Student: The target is a DUF1844 domain-containing protein from Verrucomicrobiota, possibly just one domain of it: MAEVQKDTIGSREDTLRFLDLVGLFSTQGMMALGKLANPATGKAEKNLAAAQLFIDMLDMLERKTRNNLTADEAKVLRSALTDLRLMFVEESKASTEPSKSEAQETGTNETKVRFQKKYD

The starting binder is a nanobody: QVQLVESGGGSVQAGGSLRLSCAASGYTVLIDALGWFRQAPGKEREGVAALRRGDGRTYYADSVKGRFTVSLDNAKNTVYLQMNSLKPEDTALYYCAASYIGSDRPLDPSSYDYWGQGTQVTVSA

Where does it sit?

Tutor: On a mostly helical surface. We number each chain sequentially, without an antibody scheme. In the nanobody's CDR1, Y27 lies against target D20, G23 and L24, V29 against target T27, and L30 against target V22 and G23. From CDR3, Y100 and I101 meet target L19, Y100 and Y114 hydrogen-bond to target D20, and D113 pairs with target R12. All the structures and effects we discuss are computed, and none has been checked by experiment.

Each mutant is compared with the parent, the best design so far. Mutations always refer to the binder.

Student: Is T28D+L30S+I101Y predicted to be harmful or helpful?

Tutor: Harmful, apparently, and the mutant has no reliable pose. Binder T28 has no steady contact to lose, but L30 covers target V22 and G23, and I101 rests on target L19 and D72. Small, polar serine or bulky tyrosine may fit those spots poorly, though we cannot separate the mutations.

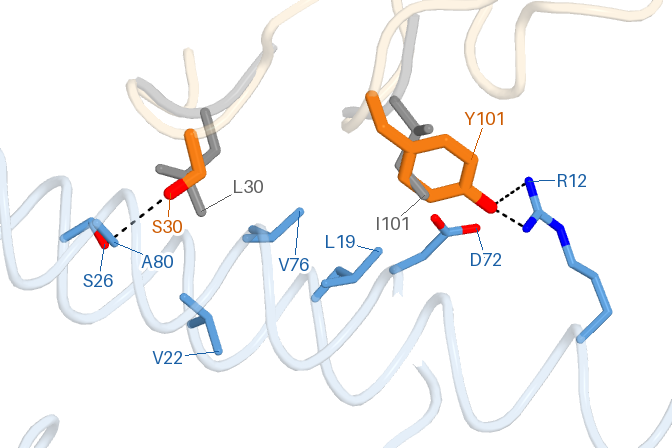
L30S and I101Y near target L19, V22 and D72, with old side chains gray, new ones orange and target residues blue. Dashes in these pictures mark polar contacts in a single prediction; the text counts only contacts that most of the models share.

Student: Up, down or flat: what does Y100T+D113L do to predicted binding?

Tutor: Down, again without a trustworthy pose. Threonine lacks the ring that binder Y100 lays on target L19 and D20, and leucine cannot make D113's salt bridge to target R12. Either loss could matter.

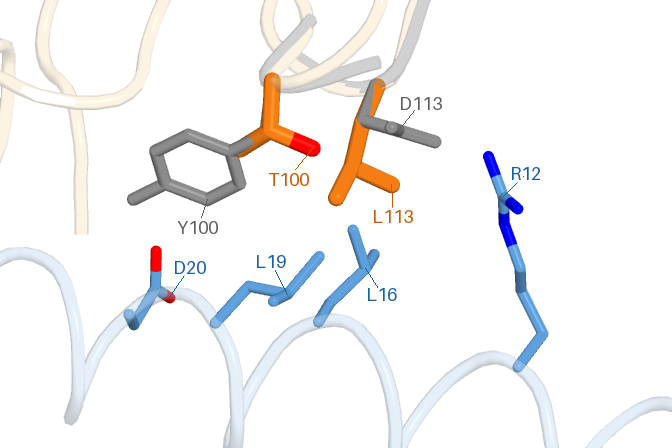
Y100T and D113L, laid onto the parent's pose, with target R12, L16, L19 and D20.

Student: Is G26N+T28N+Y100I predicted to be the better binder?

Tutor: No, comparable, so the parent stays. In CDR1, N26 makes no steady contact, while N28 gains one with target G23. Binder I100 keeps target L19 but loses D20. The pose also shifts, and binder Y27 leaves target G23 and L24. Gains and losses may be cancelling.

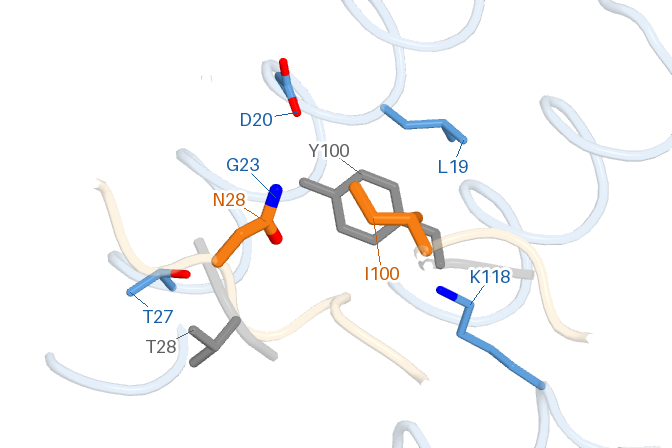
Y100I and T28N with target L19, D20, G23 and T27.

Student: Should I expect L30I to boost binding?

Tutor: Yes, a boost is predicted, and this becomes the parent. Isoleucine keeps the leucine's contacts with target V22 and G23 and adds L19 and V76. Both side chains are hydrophobic and equal in size, so branching nearer the backbone probably suits this nonpolar patch better.

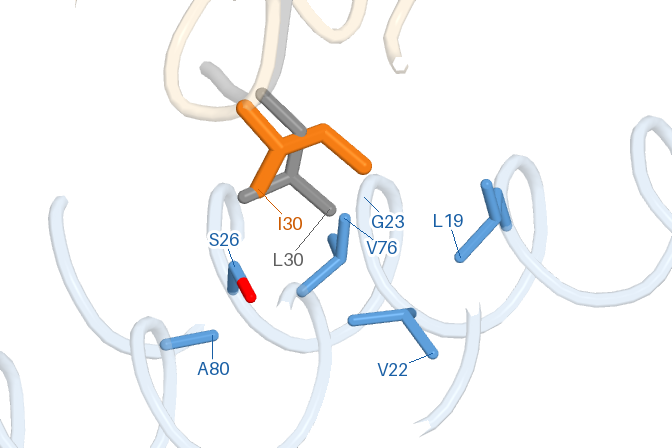
L30I among target L19, V22, G23 and V76.

Student: Does D55G+S99T+Y100K look harmful or helpful in the predictions?

Tutor: Very harmful, with no dependable pose. In the parent, D55 in CDR2 has no steady contact and S99 only grazes target R12, whereas Y100 covers target L16, L19 and D20. Lysine might seem a natural partner for D20, but it gives up the ring and brings a charge beside two leucines. That is a plausible cause, though not an isolated one.

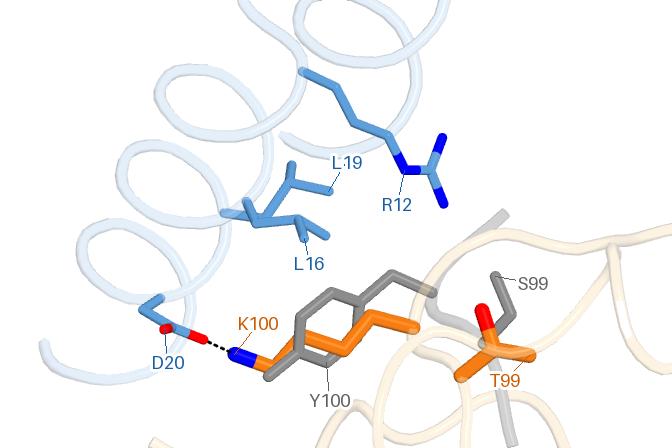
Y100K and S99T with target R12, L16, L19 and D20.

Student: Does R53K+G54S+S110E send predicted binding up, down or flat?

Tutor: Up, and all three mutations carry forward. Positions 53 and 54 are in CDR2 and 110 is in CDR3. None touches the target steadily before or after, so the contacts do not explain the gain.

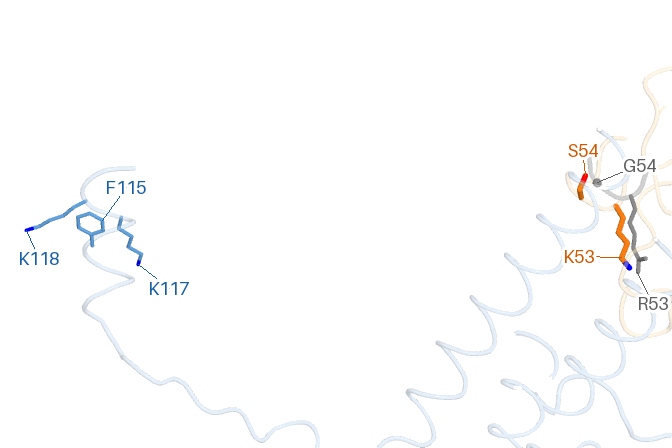
G54S and R53K with target F115, K117 and K118.

Student: Is I30N+D113T predicted to beat the new parent?

Tutor: No, it is predicted worse. Binder N30 keeps target V76 and hydrogen-bonds to target S26, but lets go of L19 and G23. Binder T113 loses the salt bridge to target R12 and only brushes L16. Binder E110 now pairs with R12 and Y114 meets L16, yet these replacements seem not to cover the losses.

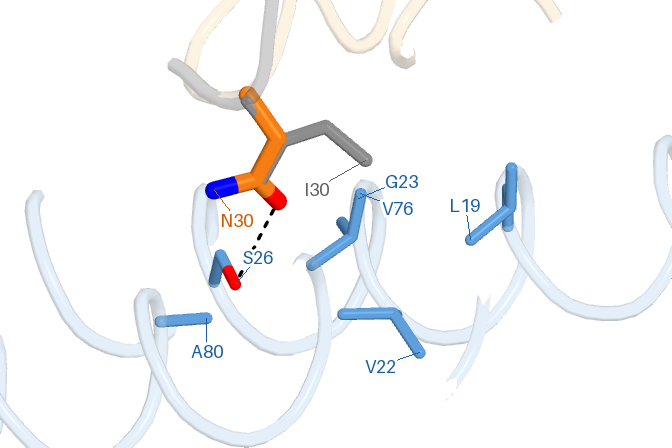
I30N with target L19, G23, S26 and V76.

Student: Should I expect stronger binding from Y27G+V29Y?

Tutor: Yes, a large boost is predicted, making this the parent. Binder V29, which by now rests only on target M30, becomes a tyrosine that spans target S26, T27, M30 and D83. It hydrogen-bonds to D83 and, through the backbone, to T27. Binder T28 gains a backbone bond to T27 too.

Meanwhile, binder G27 gives up the old ring's packing and only skims target G23, L24 and T27, and binder Q1 loses a backbone bond to target D20. The new tyrosine looks important, but glycine may also let CDR1 settle differently, so the credit belongs to the pair.

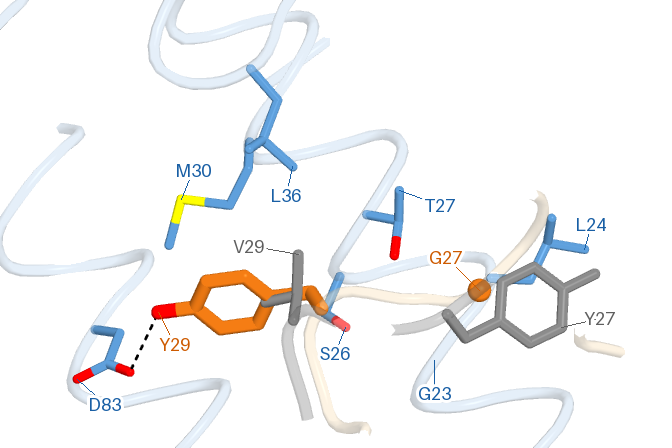
V29Y and Y27G with target G23, L24, S26, T27, M30 and D83.

Student: Is Y100N expected to harm or help?

Tutor: To harm, and severely. Asparagine still touches target L19 but loses both the packing and the hydrogen bond with D20, although binder Y114 now leans on D20. Isoleucine also lost D20 in an earlier mutant that held level, albeit with other mutations and a shifted pose. Hydrophobic bulk may therefore matter here as well as the bond.

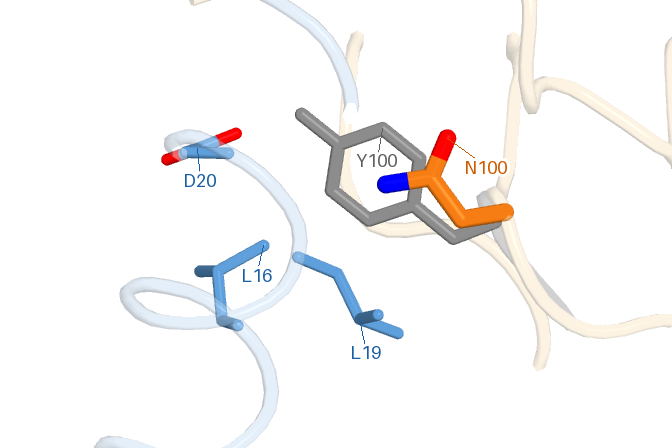
Y100N beside target L16, L19 and D20.

Student: Up, down or flat for predicted binding with T28V?

Tutor: Flat, so the parent stays. Binder position 28 bonds to target T27 through its backbone, which valine does equally well. Binder Q1 regains its backbone bond to target D20, with no evident benefit.

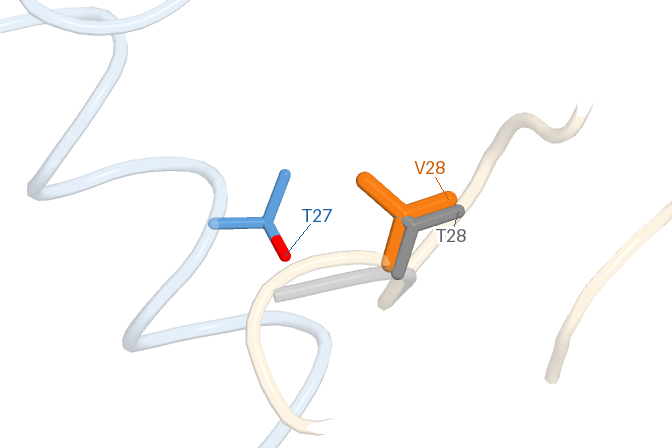
T28V beside target T27.

Student: Is T28V+A33G predicted to bind better than the parent?

Tutor: No, about the same. The backbone bond to target T27 persists and binder Q1 again reaches target D20. Position 33 in CDR1 has no steady contact as alanine or glycine.

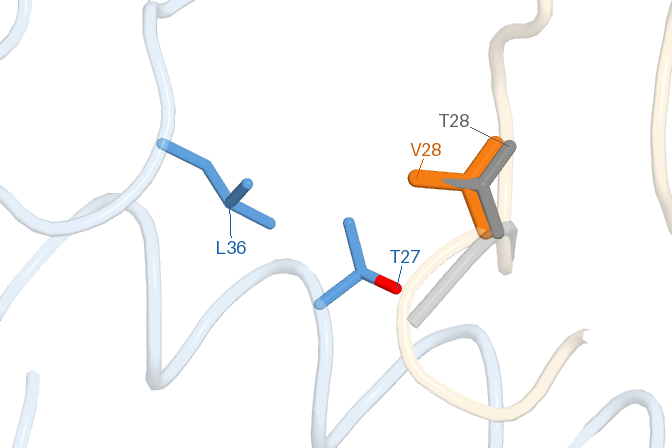
T28V with target T27 and L36.

Student: Should I expect a boost from T28V+R52K?

Tutor: No, no real change is predicted. The same two backbone bonds appear. Position 52 in CDR2 keeps its positive charge and engages the target in neither form. We keep the parent.

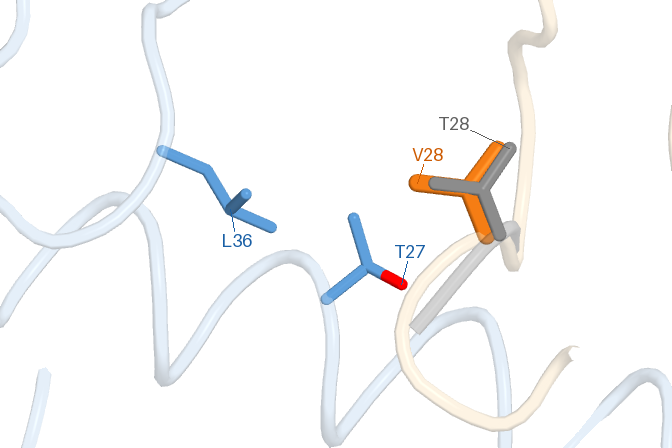
T28V in the T28V+R52K mutant, with target T27 and L36.

Student: Is T28S+I30V+Y114N harmful or helpful, as modelled?

Tutor: Very harmful, apparently. Binder S28 preserves the backbone bond to target T27. But V30, one carbon smaller than isoleucine, holds only target G23 and V76, losing L19 and V22, and N114 drops the tyrosine's hydrogen bond to target D20. Those two shortened side chains are the likelier causes, in unknown shares.

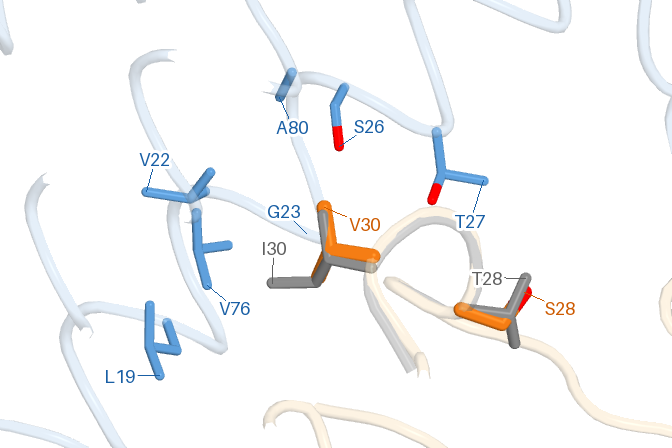
I30V and T28S with target L19, V22, G23, T27 and V76.

Student: Which way does D55E+G102A move predicted binding: up, down or flat?

Tutor: Flat, and neither mutation is kept. Both are modest changes, in CDR2 and CDR3 respectively, at positions with no steady target contact before or after.

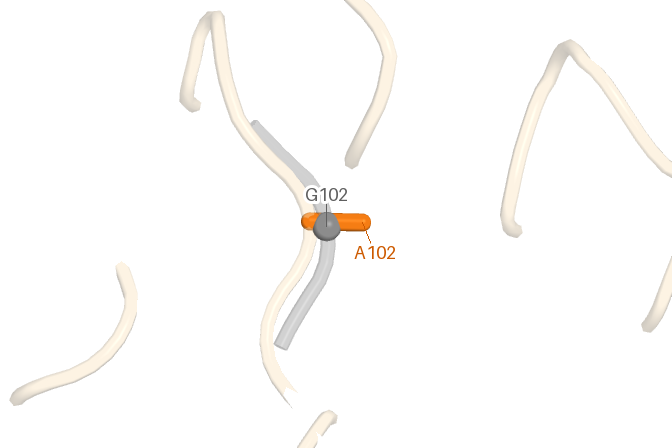
G102A, with no target residue close enough to be drawn.

Student: Is Y29K predicted to be the better binder?

Tutor: No, it is predicted far worse. Lysine retains contact with target S26, T27 and M30, keeps the backbone bond to T27, and even forms a salt bridge with target D83. However, it no longer packs against D83. A rigid ring probably fills this surface better than a flexible chain, and a salt bridge may not repay the cost of pulling charged groups out of water.

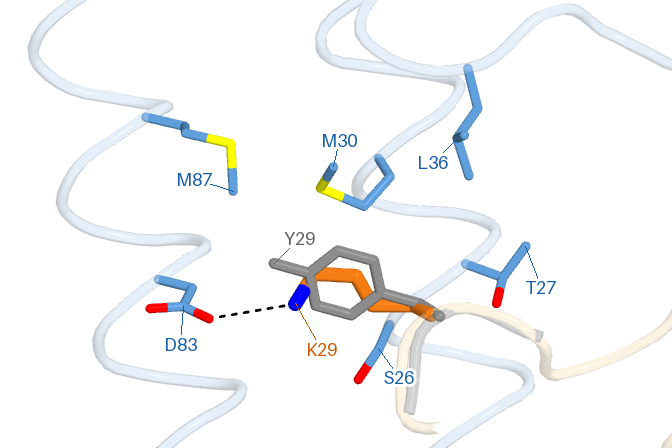
Y29K with target S26, T27, M30 and D83.

Student: Should I expect Y29I+Y100F to improve binding?

Tutor: No, a steep decline is predicted. Binder I29 still lies on target S26, T27 and M30, but loses all contact with D83 and the backbone bond to T27. Binder F100 keeps its ring on target L19 and D20 but lacks the hydroxyl to bond with D20. Nonpolar contact alone seems insufficient at one or both positions.

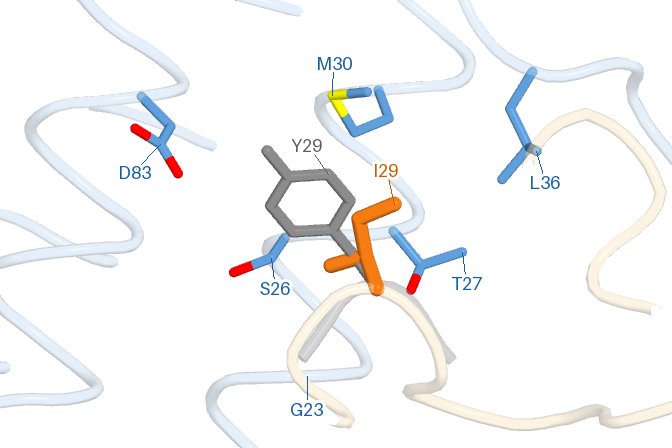
Y29I with target S26, T27, M30 and D83.

Student: Which design comes out best overall?

Tutor: The one carrying Y27G+V29Y+L30I+R53K+G54S+S110E. It has a confidently modelled interface and is predicted to bind far better than the start.

Its sequence is: QVQLVESGGGSVQAGGSLRLSCAASGGTYIIDALGWFRQAPGKEREGVAALRKSDGRTYYADSVKGRFTVSLDNAKNTVYLQMNSLKPEDTALYYCAASYIGSDRPLDPESYDYWGQGTQVTVSA

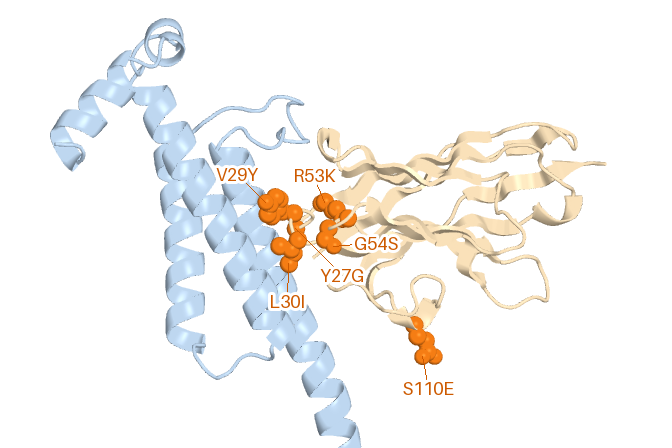
The whole final complex, with the target pale blue, the binder pale orange and side chains that differ from the start as orange spheres.

Student: So what does this target want from a binder?

Tutor: The predictions favor two tyrosines with hydrophobic packing between them. Binder Y29, introduced alongside G27, covers target S26, T27 and M30 and bonds to D83. Binder Y100 covers target L19 and bonds to D20. Between them, binder I30 fits target L19, V22, G23 and V76 better than leucine does.

The favored design also keeps I101 on target L19 and D72, D113 paired with target R12, and Y114 bonded to target D20, though these were only changed in combinations. Binder position 28 contributes through its backbone and accepts threonine or valine.

The clearest things to avoid are lysine at binder position 29 and asparagine at 100. Mutants with smaller or polar residues at 30 also fare poorly, always with other mutations present. On this surface, a new salt bridge or hydrogen bond does not appear to make up for lost packing.